# A nanobody at the methionine loop of a TRASH domain protein

Let's begin with a methionine. It sits in a loop of our target, a TRASH transcription regulator C-terminal prokaryotic domain-containing protein from Acidobacteriota, and offers a binder a flexible, greasy side chain among charged neighbours. Our binder is a nanobody. Nothing here is measured in an experiment: the structures and the effects on binding are all computed predictions.

The target sequence: MLPMLLTLAAVVAPAPAAKPATNTKCPVMGDKIDAKKSPKVVVRGQEYYICCNSCKAKLEKDPDKYLNKDGSPKNAK

The starting nanobody: QLQLVESGGGLVQAGGSMRLSCAASRNIDDYYMGWHRQAPGKQRELVAKIFDDYTRYADSVKGRFTISRDNTKNTVYLQMNSLKVEDTAVYYCAADSFLTDDEYWGQGTQVTVSS

Predicted starting complex, target first:
């Protein structure tokens, strides 16, 4: 009589959707953005509009330089 | 209070080179530093901008102009090569605070490129 082993498959919940971007200036270079055309990056669950791919890389690699602890850009009013 | 003083402008022949300097009265680490220019009858336009190790240039000057900074001297430079008559303008140094809406401008320096 073979014992039945109950295997628990880990259920991986999908990651929560990132909060939508609300910034009006690039957090890195401070350029005004066009929400219709500007690319976005996700950092720690928050979307940000950015002005260029090099700004994306900076924000991904060193977010604390450009962002407050609450996720708001340091260069916002 | 941040004061900006430009120097290095003057008269130069087309194809020549010129270096502008912008001395700041204090530390510039927290400022977007830039050069703008205004030709007679035209709107002021961004020429070059630097923050940290990032630079941006107007399309009309890419490959000819280089912005740089020396943080130990609180100074920003604009190296202008292959100058054209259409580069003739008053050149202004500008500082935009990274953390606030504060904006500061120098008095401007004339650059005249003769053919």
């Amino acid at each position: 009589m073979l014992p039945m082993l109950l295997t628990l498959a880990a259920v991986v919940a999908p990651a929560p959707a990132a909060k939508p971007a609300t910034n009006t200036k690039c957090p890195v270079m401070g350029d005004k953005i066009d929400a219709k055309k500007s690319p976005k990056v996700v950092v720690r669950g928050q979307e940000y509009y950015i002005c260029c791919n090099s700004c994306k890389a900076k924000l991904e690699k060193d977010p604390d330089k450009y962002l407050n602890k609450d996720g708001s850009p340091k260069n916002a009013k | 209070q941040l004061q900006l003083v430009e120097s290095g402008g003057g008269l130069v022949q087309a194809g020549g080179s010129m270096r502008l300097s912008c001395a700041a009265s204090r530390n510039i680490d927290d400022y977007y530093m830039g050069w703008h220019r205004q030709a007679p009858g035209k709107q002021r336009e961004l020429v070059a901008k630097i923050f940290d190790d990032y630079t941006r240039y107007a399309d009309s000057v890419k490959g000819r102009f280089t912005i740089s900074r020396d943080n130990t001297k609180n100074t920003v430079y604009l190296q202008m090569n292959s100058l054209k008559v259409e580069d003739t303008a008053v050149y202004y140094c500008a500082a935009d605070s990274f953390l606030t809406d504060d904006e500061y401008w120098g008095q401007g320096t004339q650059v005249t490129v003769s053919s």

We number sequentially along each chain, not by an antibody scheme. In the starting model, the nanobody's CDR1 and CDR2 loops gather around that methionine, Met29, while CDR3 lies against the target's Tyr66, Lys74, Asn75 and Lys77. Every swap is in the nanobody. Each mutant is built on, and compared with, the best design so far, which we'll call the working design.

## CDR2 at Met29, CDR3 at Tyr66

Our first mutant pairs Tyr54Trp with Phe98Asn. Tyr54, in CDR2, rests against the target's Val28, Met29, Ser54 and Lys58, and Phe98, in CDR3, against its Tyr66, Lys74 and Asn75. After these swaps, the nanobody is predicted to hold on far more loosely than the starting design does. The model cannot place it reliably, so we have no new contacts to read. Extra bulk at 54 or the missing ring at 98 could be responsible.

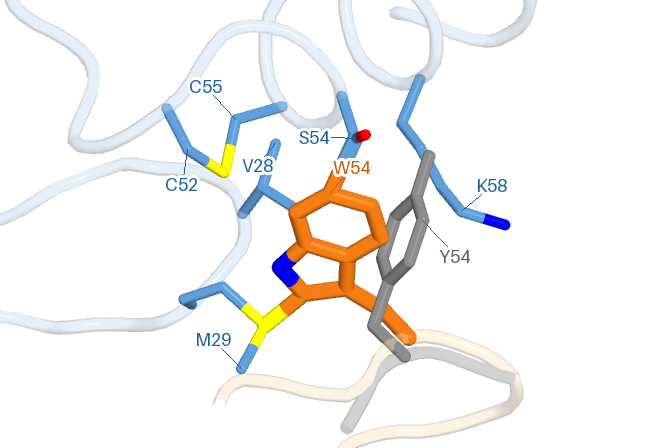
Tyr54Trp, with the old side chain in gray, the new one in orange, and target residues including Val28, Met29, Ser54 and Lys58 in blue. The close-ups each come from a single predicted structure, whose polar contacts are dashed; some don't hold up in repeat predictions, and the text doesn't count them.

Now combine Phe98Asn with Arg56Asn. In CDR2, Arg56 leans on the target's Met29 and forms a salt bridge with its Asp31. Computed affinity is far lower than the working design's, again without a dependable structure. The shared swap casts suspicion on the small, polar Asn98, though this mutant also gives up a positive charge.

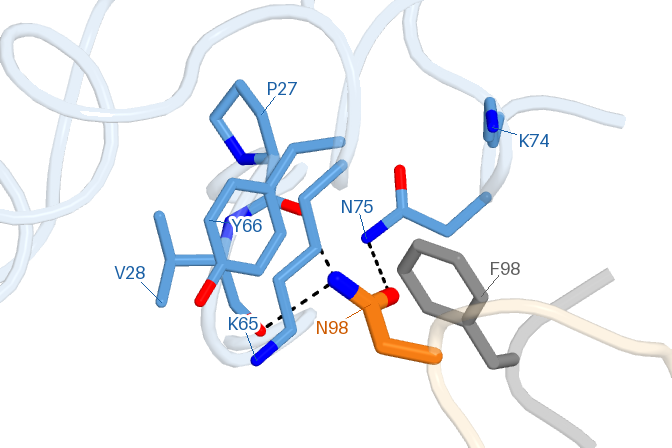
Phe98Asn beside the target's Tyr66, Lys74 and Asn75.

Phe98Ile offers the same target patch a branched hydrocarbon. It comes with Thr100Gly, at a CDR3 position that has no consistent contact with the target. The predicted verdict is a badly impaired binder, whose placement is uncertain. Perhaps isoleucine cannot stand in for a flat ring, or perhaps glycine makes the loop too flexible.

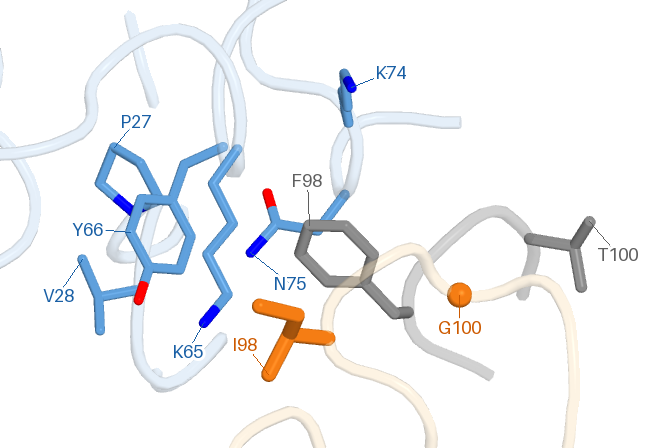
Phe98Ile and Thr100Gly, with the target's Val28, Tyr66, Lys74 and Asn75.

Next come Phe98Glu and Leu99Trp, at CDR3 neighbours that both touch the target's Lys74. With these swaps, we expect a much looser hold than the working design's. No clear binding arrangement emerges. Glutamate might in principle pair with a lysine, but burying a charge is costly, and tryptophan may be too large next door.

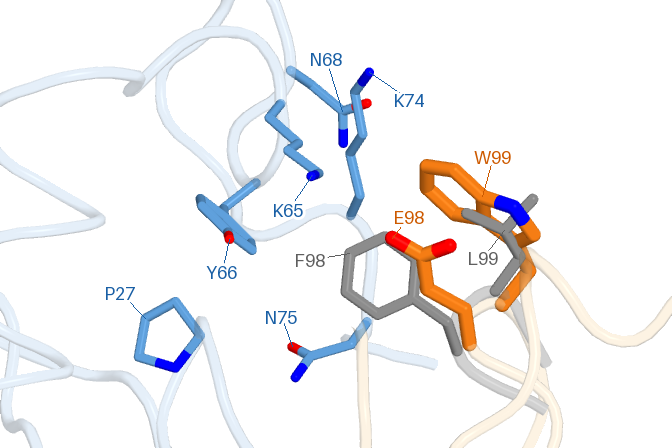
Phe98Glu and Leu99Trp laid onto the earlier design's pose, near the target's Tyr66, Lys74 and Asn75.

Back in CDR2, take Tyr54Ala with Arg56Lys. One removes the ring lying between the target's Met29 and Lys58, and the other changes the positive group facing its Asp31. Predicted affinity is higher, and this becomes our working design.

Ala54 touches only the target's Lys58, while Lys56 keeps the salt bridge and lies against both Met29 and Asp31. The nanobody's Phe51 also gains contact with the target's Tyr66. Removing a bulky ring may let CDR2 settle differently, but this pair alone cannot tell us which swap matters.

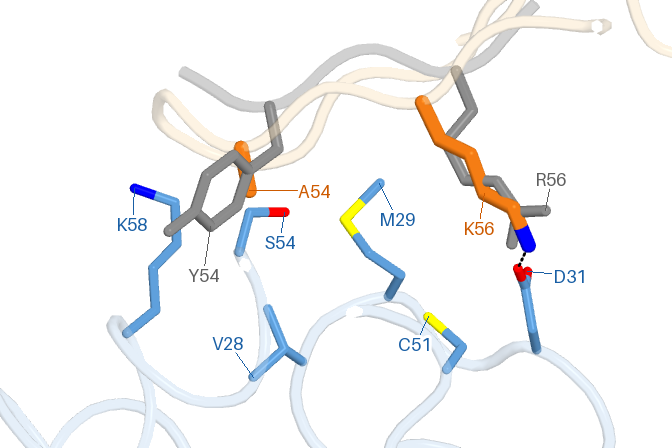
Tyr54Ala and Arg56Lys among the target's Met29, Asp31, Ser54 and Lys58.

## Around Asn75 and Lys65

Consider Tyr32Arg with Asp52Asn. Tyr32, in CDR1, lies along the target's Val28, Met29 and Gly30, hydrogen bonding to the backbone of Val28 and Gly30 and to Asn75. Asp52, in CDR2, makes a salt bridge with the target's Lys65. The computed verdict is a severely impaired binder, with no trustworthy model of the complex. Arginine probably cannot reproduce tyrosine's fit, and asparagine lacks the charge for a salt bridge. Either could matter.

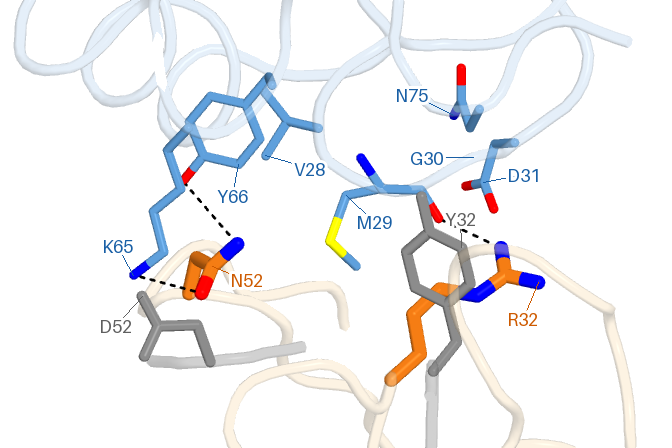
Tyr32Arg and Asp52Asn, with the target's Val28, Met29, Gly30, Lys65 and Asn75.

In CDR3, we pair Phe98Leu with Thr100Tyr. Phe98 covers the target's Tyr66, Lys74 and Asn75, and the backbone of Thr100 now hydrogen bonds to its Lys77. After these swaps, the modelled grip is far looser than the working design's.

This time we have a structure to inspect. Leu98 reaches only Asn75, while Tyr100 keeps the backbone bond. Elsewhere, Tyr32 loses its bond to the target's Gly30, and the nanobody's Asp101 comes away from Lys77. Thinner packing at 98 is a plausible cause, though Tyr100 may contribute.

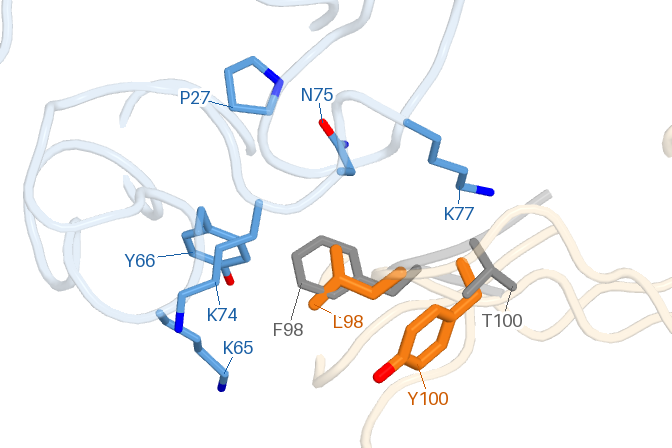
Phe98Leu and Thr100Tyr beside the target's Tyr66, Lys74, Asn75 and Lys77.

What about Tyr32Ser with Asp52Met? These replace the ring along the target's methionine loop and the acid paired with its Lys65. Predicted affinity falls far below the working design's, and the binding geometry is unresolved. Serine has a hydroxyl but probably lacks the reach to put it where tyrosine does. We cannot separate that from the lost charge at 52.

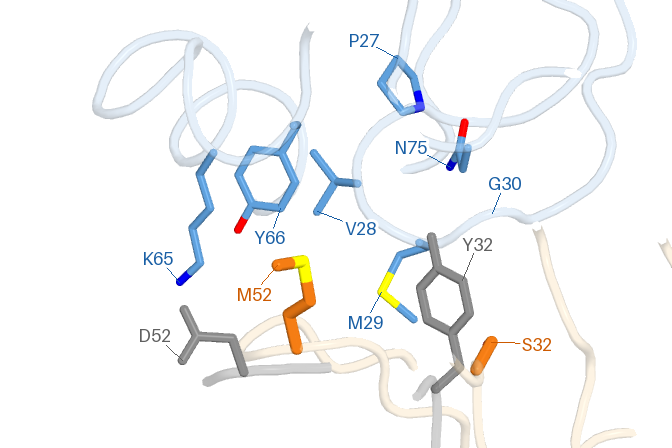
Tyr32Ser and Asp52Met near the target's Val28, Met29, Lys65 and Asn75.

## CDR2 along Asp31, Tyr66 and Lys58

Here is a single swap, Lys56Arg, which restores the starting residue against the target's Met29 and Asp31. The predicted verdict is a roughly equivalent binder, so the working design keeps lysine. Arginine also touches Met29 and bridges to Asp31, and either positive group seems to serve. Since this mutant differs from the start only by Tyr54Ala, that swap probably accounts for the earlier gain.

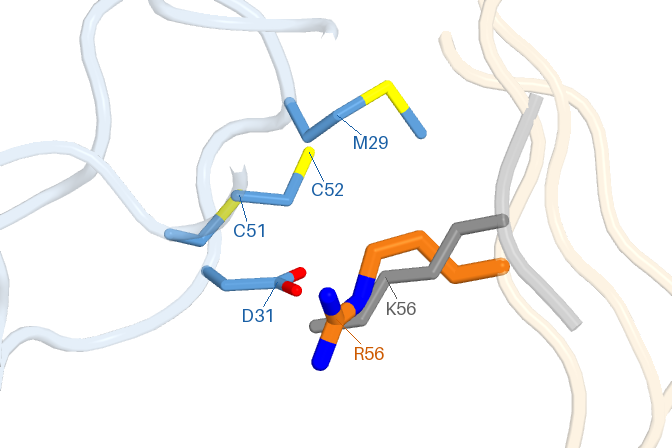
Lys56Arg facing the target's Met29 and Asp31.

Now try Phe51Trp with Lys56Ser. Phe51 rests on the target's Tyr66, and Lys56 supplies that salt bridge to Asp31. After the swaps, the nanobody is predicted to hold on more tightly than the working design does, and we carry both forward.

Trp51 keeps the contact with Tyr66 and adds a hydrogen bond to it, while Ser56 hydrogen bonds to Asp31. The nanobody's Asp52 changes partners, from the target's Lys65 to its Lys58. Tyr32 loses its bond to Gly30, and Asp101 its contact with Lys77. Tryptophan's broad ring and NH group plausibly suit a tyrosine partner, though serine may share the credit.

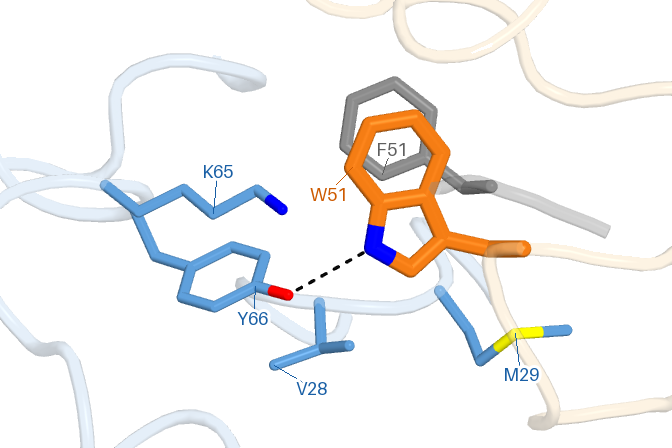
Phe51Trp with the target's Val28, Met29, Lys65 and Tyr66.

Trp51Leu, on its own, exchanges that ring on Tyr66 for a smaller aliphatic group. Computed affinity is far lower than the working design's. Leu51 only grazes the target's Val28, Met29 and Tyr66, and Asp52 swings back from Lys58 to Lys65. Being hydrophobic is apparently not enough here: the position seems to need an aromatic ring's reach.

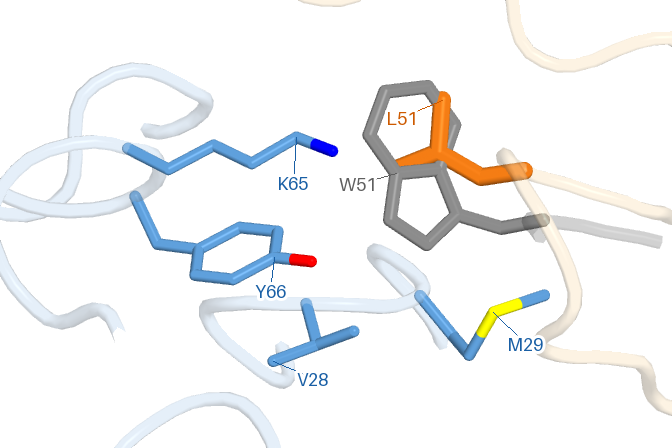
Trp51Leu beside the target's Val28, Met29, Lys65 and Tyr66.

Two residues along, Asp53Ser replaces an acid that forms a salt bridge with Lys58 on a target helix. The prediction is a greatly impaired binder, which the model cannot seat with any certainty. With only one swap involved, we can point to Asp53, and its charge pairing is the likely reason, even with Asp52 beside the same lysine.

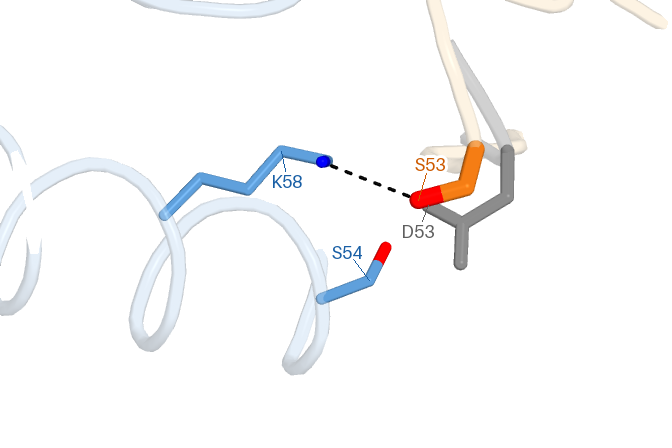
Asp53Ser next to the target's Ser54 and Lys58.

## From Tyr66 to Lys77

Now take Thr100Tyr alone. This CDR3 threonine meets the target's Lys77 through a backbone hydrogen bond. After the swap, the expected hold is far looser than the working design's, and no reliable complex appears. The contacts don't explain this, since tyrosine has the same backbone. It does warn us against blaming Phe98Leu alone for the earlier pair.

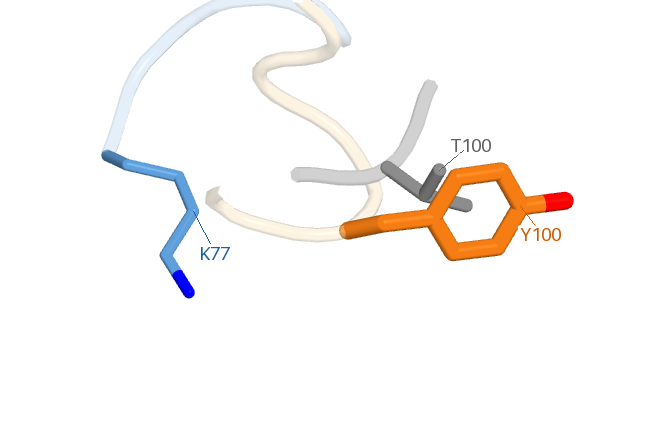
Thr100Tyr and the target's Lys77.

The next mutant joins Phe98Leu to Trp51Phe. Both original rings touch the target's Tyr66, with Trp51 hydrogen bonding to it and Phe98 extending to Lys74 and Asn75. Against the working design, predicted affinity is much lower. Phe51 still touches Tyr66 but cannot make the hydrogen bond, and Leu98 keeps Lys74 and Asn75 but loses Tyr66. Both swaps take something from the same target tyrosine, which may explain the size of the drop.

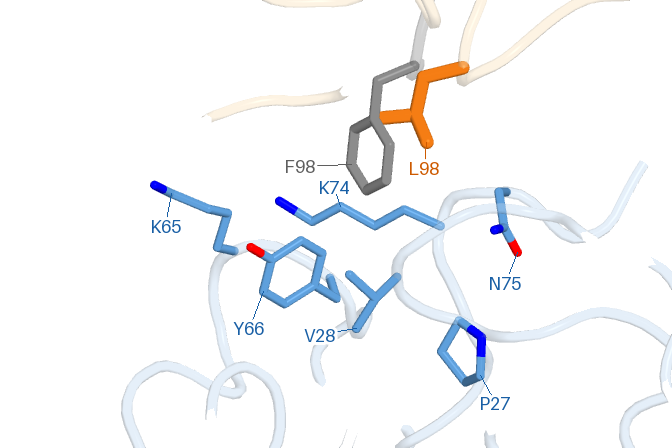
Phe98Leu near the target's Tyr66, Lys74 and Asn75.

Then we have Tyr32Phe with Asp96Pro. Tyr32 still hydrogen bonds to the target's Val28 backbone and Asn75, whereas Asp96, in CDR3, just brushes its Lys77. The computed verdict is a heavily impaired binder with no settled orientation. Phenylalanine lacks tyrosine's hydroxyl, but proline could also distort CDR3, so the hydroxyl's importance remains an inference.

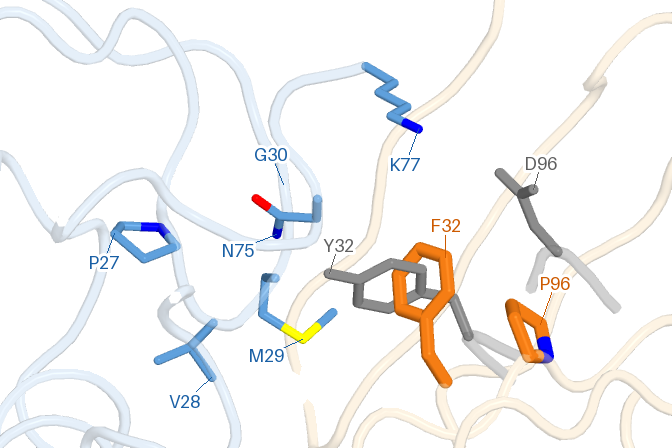
Tyr32Phe and Asp96Pro, with the target's Val28, Met29, Asn75 and Lys77.

## Between Met29 and the Lys58 helix

Return to CDR2 for Ala54Leu. In the working design, alanine's one partner is the target's Met29. After this swap, the nanobody is predicted to hold on more tightly, and leucine joins the working design. Leu54 reaches from Met29 to the target's Ser54, Cys55 and Lys58, although the nanobody's Lys49 no longer packs against Met29. Leucine seems to fill space that alanine leaves empty, with a shape that fits better than the original tyrosine.

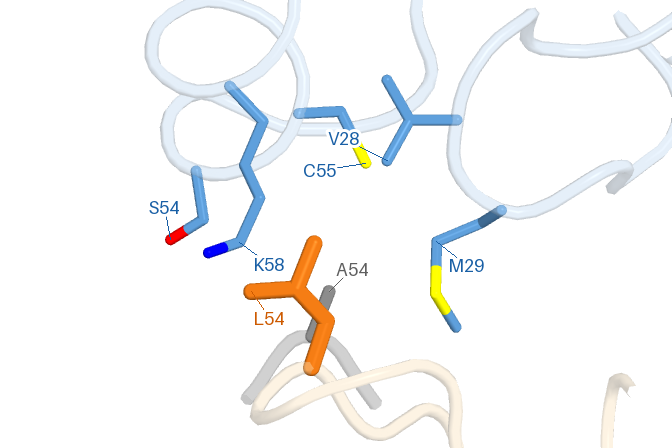
Ala54Leu among the target's Val28, Met29, Ser54, Cys55 and Lys58.

Now pair Leu54Trp with Asp101Glu. Leu54 spans the target's loop and helix, while Asp101, in CDR3, makes only glancing contact with its Lys77. Modelled affinity is far lower than the working design's, and the new contacts cannot be trusted. Crowding at 54 would fit what we have seen with tyrosine, but the longer acid at 101 may also play a part.

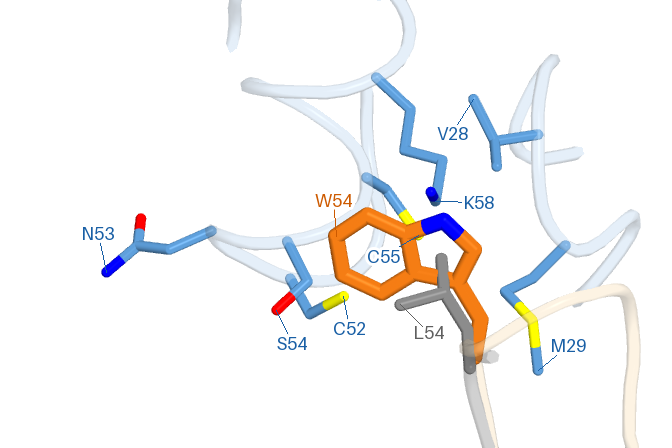
Leu54Trp laid onto the earlier design's pose, beside the target's Met29, Ser54, Cys55 and Lys58.

## The whole interface

The best design in this series carries Phe51Trp, Tyr54Leu and Arg56Ser, all in CDR2. It is predicted to bind far better than the start, and its interface is modelled with confidence.

Its sequence: QLQLVESGGGLVQAGGSMRLSCAASRNIDDYYMGWHRQAPGKQRELVAKIWDDLTSYADSVKGRFTISRDNTKNTVYLQMNSLKVEDTAVYYCAADSFLTDDEYWGQGTQVTVSS

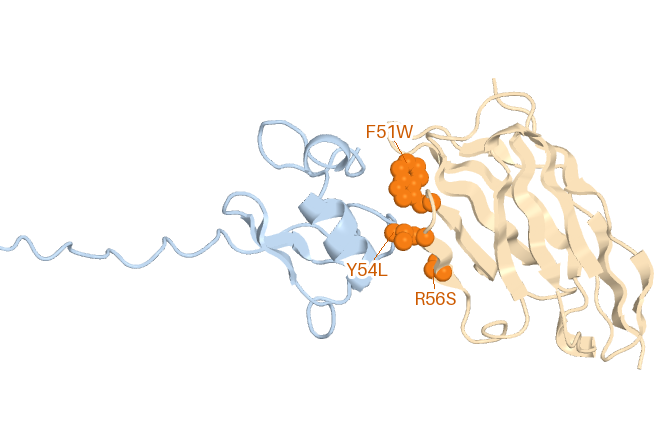
The final complex, with the target in pale blue, the nanobody in pale orange, and the side chains that differ from the start as orange spheres.

So what does this target want? Around its Tyr66 and Asn75, the predictions favor aromatic side chains on the nanobody: tryptophan at 51 for packing and a hydrogen bond, phenylalanine at 98, and tyrosine at 32, which also bonds to the methionine loop's backbone. Every mutant at 32 or 98 fares far worse, although each carries a second swap.

Between the target's Met29 and its helix, they favor a medium-sized hydrophobic residue at 54, with leucine ahead of alanine and alanine apparently ahead of tyrosine. Beside it, keep an acid at 53 for the target's Lys58. The case for the acid at 52 is less direct. Position 56 can be a small hydrogen-bonding residue, at least alongside Trp51 and with the nanobody's Lys49 still bridging to the target's Asp31.

The predictions argue against leucine at 51, serine at 53 and tyrosine in place of Thr100, and more tentatively against large rings at 54. What they favor is rings against the target's tyrosine, acids against its helical Lys58, and a leucine beside the methionine where we began.